User: The target is a bacterial serine dehydratase.

Target sequence: MIELSEIRKARSRIKPFIHQTPVLTSLSLNKMIDSELYFKCENFQKSGSFKIRGAANTVLQLNSQELEKGVVTASSGNHGAALSMVVSRLGITPIVVMPNNTPKVKVDNVKRNGGKVVWCEPNQVSREKILDDIIKQTNSILVHPYNDKRIIEGQGTVTLEFLEQCPNLETIVSPIGGGGLLSGTICSAKSLNKTIKIYGAEPKEADDTFRSIKSGTIQVNQSTNTICDGLRAQIGTIPFPIIKDNVEGILTIEEKDIIDSMKLIWETMKIIVEPSCAITLAAILKNKRLFLGKKVGLIISGGNVDLKSLPWNK

Starting minibinder: VVIEADDSDEVDAAYDEFIAKDDDLKAIFSGDGSNSLSSYSEEELALIEKLQYKVFKALFESR

Computed backbone of the complex, before any changes:
Amino acid sequence: MIELSEIRKARSRIKPFIHQTPVLTSLSLNKMIDSELYFKCENFQKSGSFKIRGAANTVLQLNSQELEKGVVTASSGNHGAALSMVVSRLGITPIVVMPNNTPKVKVDNVKRNGGKVVWCEPNQVSREKILDDIIKQTNSILVHPYNDKRIIEGQGTVTLEFLEQCPNLETIVSPIGGGGLLSGTICSAKSLNKTIKIYGAEPKEADDTFRSIKSGTIQVNQSTNTICDGLRAQIGTIPFPIIKDNVEGILTIEEKDIIDSMKLIWETMKIIVEPSCAITLAAILKNKRLFLGKKVGLIISGGNVDLKSLPWNK
Amino acid sequence: VVIEADDSDEVDAAYDEFIAKDDDLKAIFSGDGSNSLSSYSEEELALIEKLQYKVFKALFESR
């Protein structure tokens, strides 16, 4: 378990790089579910997601020698954009390794935030080789998307802030991919309130965390054919023991239910959110008995949507 | 810090203020008044997304 004091230090450290994002409520969704829902809206966060909290916490602890050598990551999603925003603000151009088939909108988001794109083939072997070559040639510092203590400490500031805004939450539902957000949430929430119940919401099409907890060892995904592009990663070795020992449960959700919940948030709350966080509402809707009559927090992890490819139009 | 999303005079007033300052947003919202968010075009949604960011940023930073 990461100490609450380290998460508090992370929050102070990252303050110039983040917004204190709002919590939204919805009277109509509360009536539908018979619960009090609180939506922690990281979709309004700088770079469009919570990811900047972990990236900033990690980068701001690098000394001047490390920064001069450079920063590198491999990510085609929210982490790459968030890291680029932080590192470029410090006057350094980060290197972001991306598959050569990455959608233009995601490539542009990295470039707009100051990142230099280096291509790899769309497979893990090529990505790791290109990343290793860059590190060897430049001694650049790798900033991992989730499998690092400092990343997790930064991500935990979401829930530290959430519980300051809403101290009476009885339960929190968080999306789970690589585990940085969920493990950070557990550390913050359990340190502040040992009775609070924390659930992970995971797509059934990429349910490695669910299977890993059941078996006691990290499992791989055979496929990741999910609309939740932020939830395709295998659970990290650092997040896994925190989640395994402290999570109330992992709720697996089918693709149709994720899409329906995304549309429901868009129509009811009039906010643009991505599928990877809409899964939290889907988890509650499919498991209403767990949440009936409770004050329930949902982590709305991001809003970076490809507006050309809305899922209810296909 | 905690904002009701579905029926809030405060949220509506913030939207109205920002829309009044932008001719493209005025055009989007001038004729219909009741469009669902999912019914807007890609180009309209891009402008609405920026609007939402400004509105909620103003509300959670307001004084």

All structures and binding changes here are computed predictions, not laboratory measurements.

Does the binder mutation E42->Q improve the fit with the target?

Reply: No, predicted binding worsens. E42, in the binder's third helix, rests against target L307 and K308, and glutamine keeps both contacts. What disappears is the negative charge, so the likely cost is a lost attraction to K308.

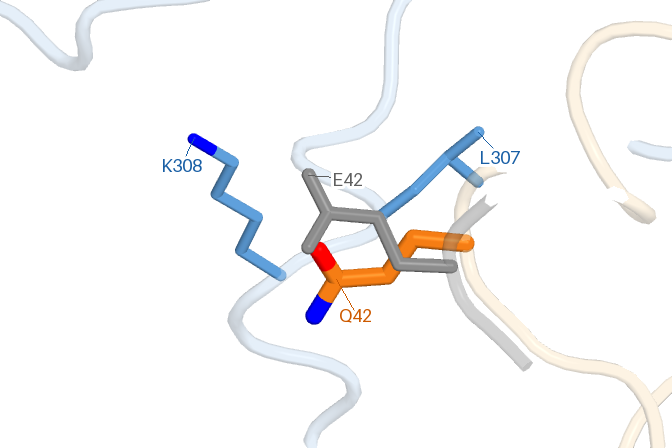
E42->Q beside target L307 and K308, with the old side chain in gray, the new one in orange and target residues in blue. Throughout, dashed lines are the polar contacts of just the one model drawn; some don't hold up in repeat predictions, and the text doesn't count them.

User: Is F60->Y beneficial, detrimental or neutral?

Reply: Detrimental, by prediction. F60, late in the third helix, lies against the target loop of H19, Q20, T21 and P22. Tyrosine adds hydrogen bonds to Q20 but leaves H19 and T21, and binder K57 also loses H19. The new bonds apparently do not repay the lost packing.

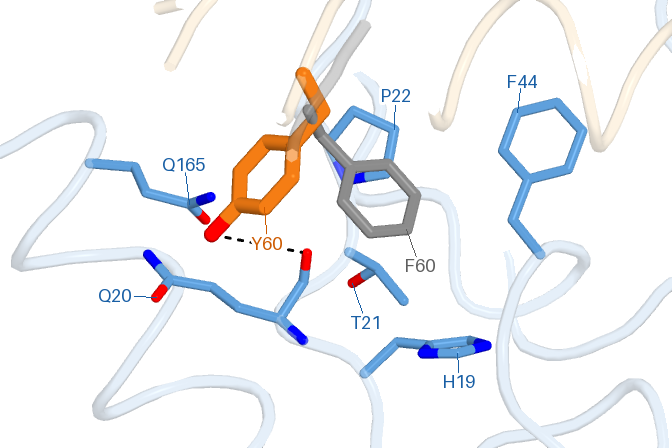
F60->Y with target H19, Q20, T21 and P22.

User: How does the E4->D variant fare against the best design so far?

Reply: It is predicted to fare worse. E4, in the binder's strand, hydrogen-bonds to target T25 and the backbone of L27 while lying along S26 and L27. Aspartate only grazes these residues. It has the same charge but is one carbon shorter, which suggests that reach matters here.

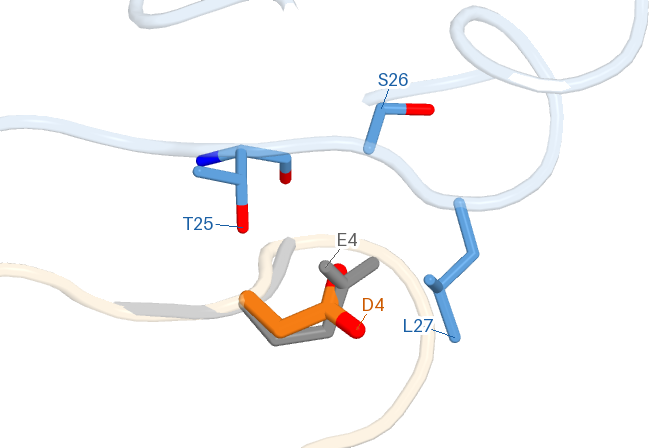
E4->D with target T25, S26 and L27.

User: Does L37->K reduce the binder's hold on the target?

Reply: Yes, the predicted hold is greatly reduced. L37 extends from a binder loop to nestle against target W266, K270 and I271. The variant cannot be placed reliably, so its contacts are unknown. A positive charge is probably unwelcome in a largely hydrophobic site next to another lysine.

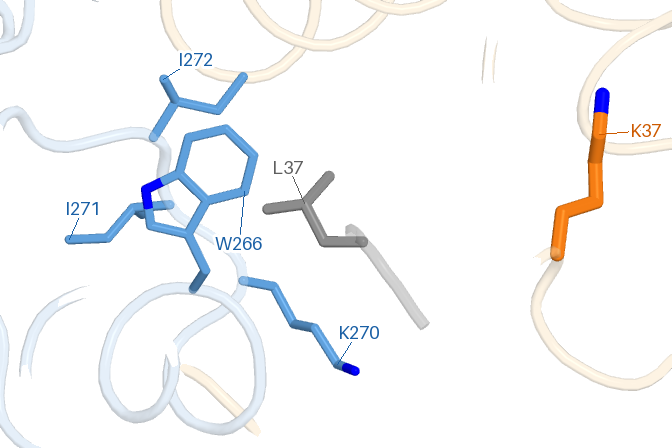
L37->K laid onto the earlier design's pose, with target W266, K270, I271 and I272.

User: True or false: D6->L costs the binder some of its binding.

Reply: True, and the predicted loss is large. D6, in the loop after the binder's strand, hydrogen-bonds to target S26 and S28. A leucine side chain cannot make such bonds, which may explain the loss, though the modelled complex is too uncertain to show what it does instead.

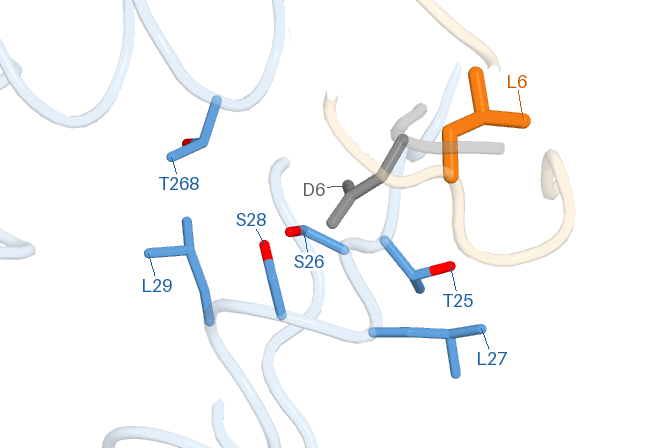
D6->L with target S26, S28 and their neighbours.

User: Does S38->T improve complementarity at the interface?

Reply: Yes, predicted binding improves, and this becomes the best design so far. In the binder's loop, S38 touches target W312 and hydrogen-bonds to E267 through both side chain and backbone. Threonine gives up the backbone bond, keeps the other contacts and adds packing against target W266 and E267. Its extra methyl group plausibly fills space while the hydroxyl keeps its partner.

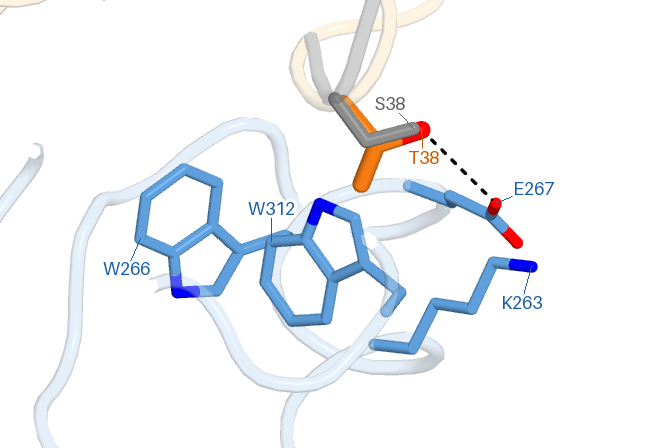
S38->T with target K263, W266, E267 and W312.

User: With T38 carried forward, choose a label for E49->Q: beneficial, detrimental or neutral.

Reply: Beneficial in the predictions, so Q49 joins T38 in the best design so far. E49, in the third helix, leans on target I272. Glutamine keeps that contact and adds a hydrogen bond to the backbone of target G303. Its amide can donate to a backbone carbonyl, which a charged glutamate cannot, and this probably accounts for the gain.

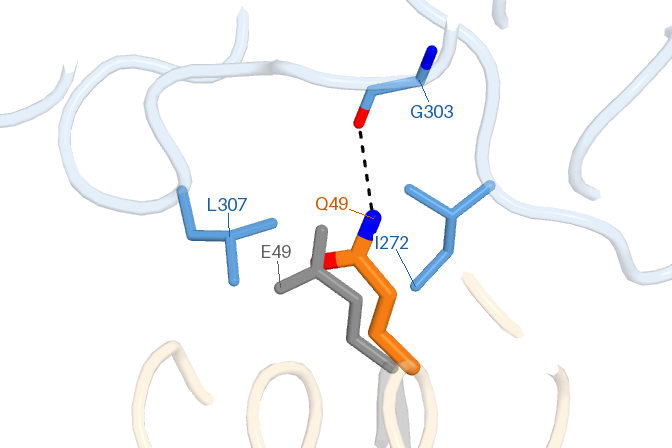
E49->Q with target I272, G303 and L307.

User: How does V2->I compare with that design?

Reply: It is predicted to fare about equally, so V2 stays. In the best design so far, this strand residue touches target V23 and Y38. Isoleucine keeps V23 and trades Y38 for C166, while binder I3 loses its packing against target L24. The larger side chain seems to rearrange contacts without a net gain.

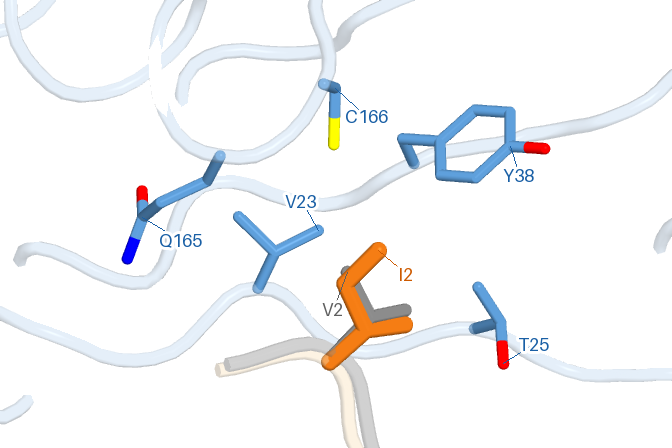
V2->I with target V23, Y38 and C166.

User: Does S34->G loosen the binder's hold?

Reply: No, the modelled hold is essentially unaffected, and S34 stays. Neither serine nor glycine makes a lasting contact with the target from this binder loop position, so there is presumably little at the interface to gain or lose.

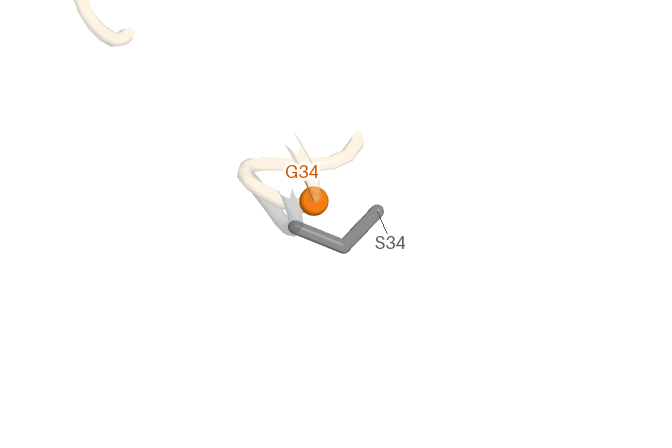
S34->G, with no target residue near enough to be drawn.

User: True or false: F60->K sacrifices some binding.

Reply: True, predicted binding falls. In the best design so far, binder F60 covers target Q20, T21 and P22, whereas lysine reaches only Q20. Together with the tyrosine variant, this suggests that the target loop prefers a wholly nonpolar ring against it.

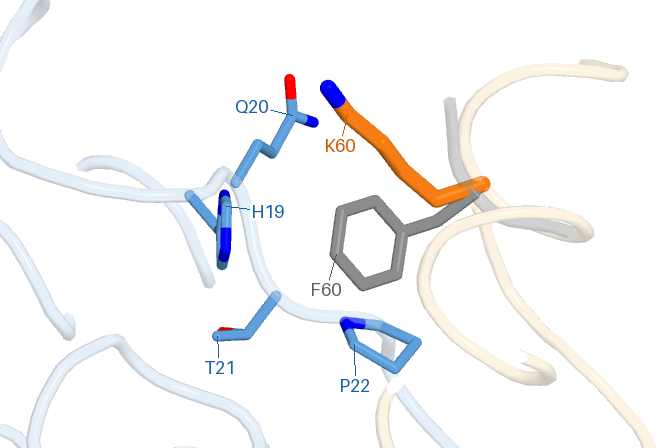
F60->K with target H19, Q20, T21 and P22.

User: Does I3->L give a better fit with the target?

Reply: No, predicted binding is about unchanged, and I3 stays. Both residues pair the binder's strand with the target's through backbone hydrogen bonds to V23 and T25, and both touch target L24. With the backbone supplying the bonds, a hydrophobic side chain of the same size appears to serve equally well.

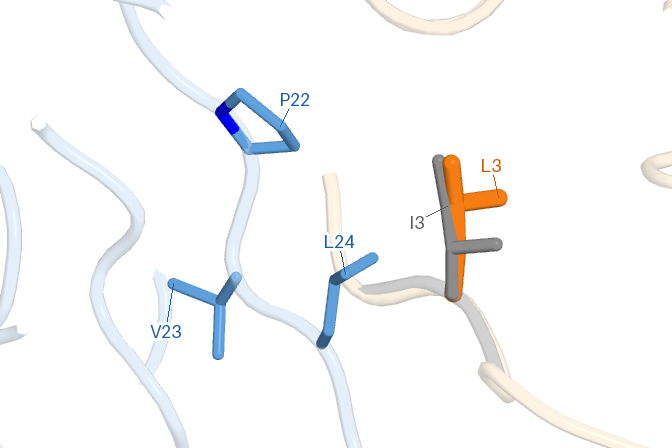
I3->L with target P22, V23 and L24.

User: Which label suits Y15->W: beneficial, detrimental or neutral?

Reply: Detrimental, as computed. Y15, in the binder's first helix, only brushes target K270. Tryptophan has no consistent target contact, although binder F56 gains one with target P22. These contacts do not explain the decline.

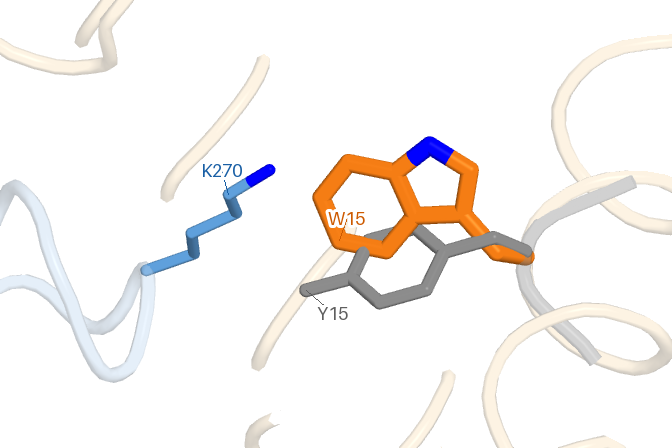
Y15->W with target K270.

User: How does L37->K fare in the design carrying T38 and Q49?

Reply: It is predicted to fare far worse. Binder L37 here sits against target W266, K270, I271 and I272, and the lysine variant again has no trustworthy placement. The gains at positions 38 and 49 do not seem to make up for putting a charge in this hydrophobic patch.

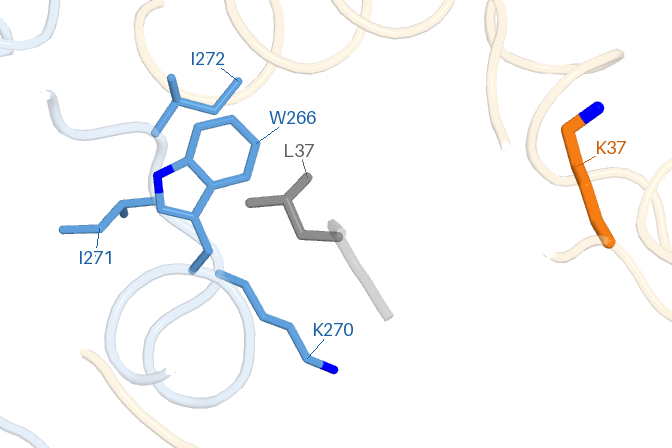
L37->K superimposed on the pose of the earlier design, beside target W266, K270, I271 and I272.

User: Does V2->D weaken the hold on the target?

Reply: Yes, the expected hold is much weaker. Binder V2 touches target V23 and Y38, and aspartate retains only V23. Isoleucine also loses Y38 without a clear penalty, so that contact alone is an unlikely cause. More probably, a charge suits this nonpolar spot badly, and aspartate's low preference for strands may unsettle the pairing.

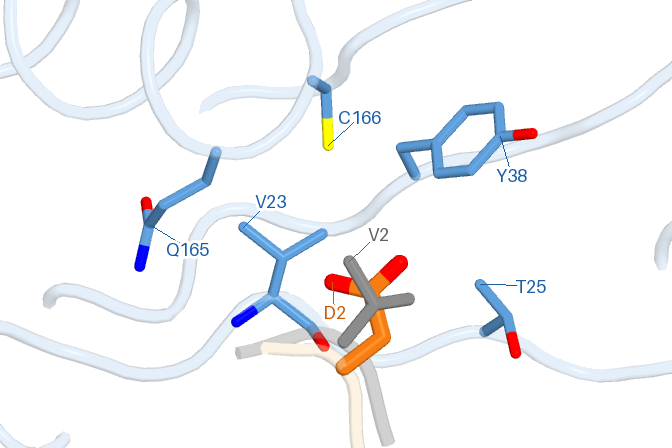
V2->D with target V23, T25 and Y38.

User: True or false: A46->M costs some binding.

Reply: False; predicted binding is retained at about the same level, and A46 stays. From the third helix, alanine and methionine alike only skim target L307, so the longer side chain appears to find nothing more to grip.

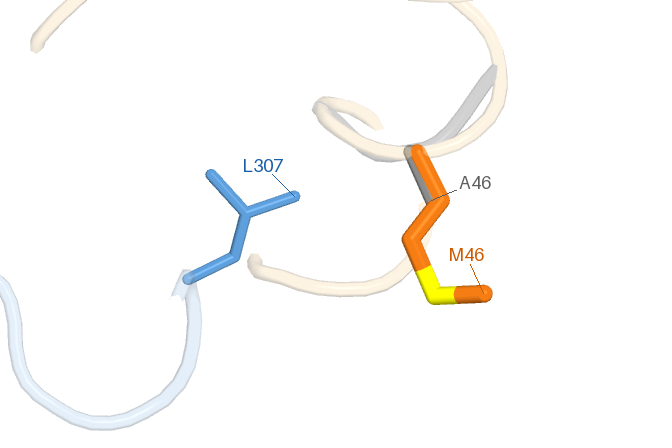
A46->M with target L307.

User: Which design is best overall, and what does this target want from a binder?

Reply: The best design carries S38->T and E49->Q. It is predicted to bind better than the start, with a confidently modelled interface.

Final sequence: VVIEADDSDEVDAAYDEFIAKDDDLKAIFSGDGSNSLTSYSEEELALIQKLQYKVFKALFESR

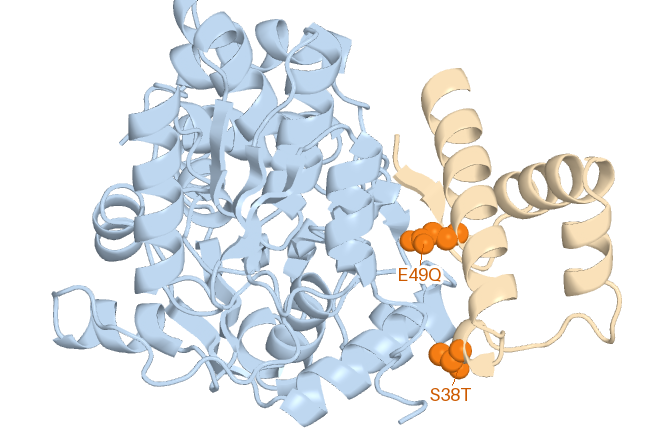
The whole final complex, with the target in pale blue, the binder in pale orange and the side chains from S38->T and E49->Q as orange spheres.

The predictions favor a binder strand that pairs with target V23 to T25, with hydrophobic side chains at binder positions 2 and 3 and the reach of glutamate at 4. At position 6 they strongly prefer aspartate to leucine, although D6 is not among the final design's steady contacts.

In the binder's loop, they favor leucine at 37 against the target patch around W266 and I271, and threonine at 38, which combines packing with a hydrogen bond to target E267.

Along the third helix, they favor a negative charge at 42 near target K308, an amide at 49 for the backbone of target G303, and phenylalanine at 60 against target Q20 to P22. Binder L45, Q52, Y53, F56 and K57 also line the modelled interface, but no variant tests them.

The predictions argue against charges at the nonpolar binder positions 2, 37 and 60, against trading the packing of F60 for hydrogen bonds, and against tryptophan at 15. Extra bulk at 2 or 46 brings no clear benefit. Both predicted gains come from small changes that keep a residue's target partners and add a new one.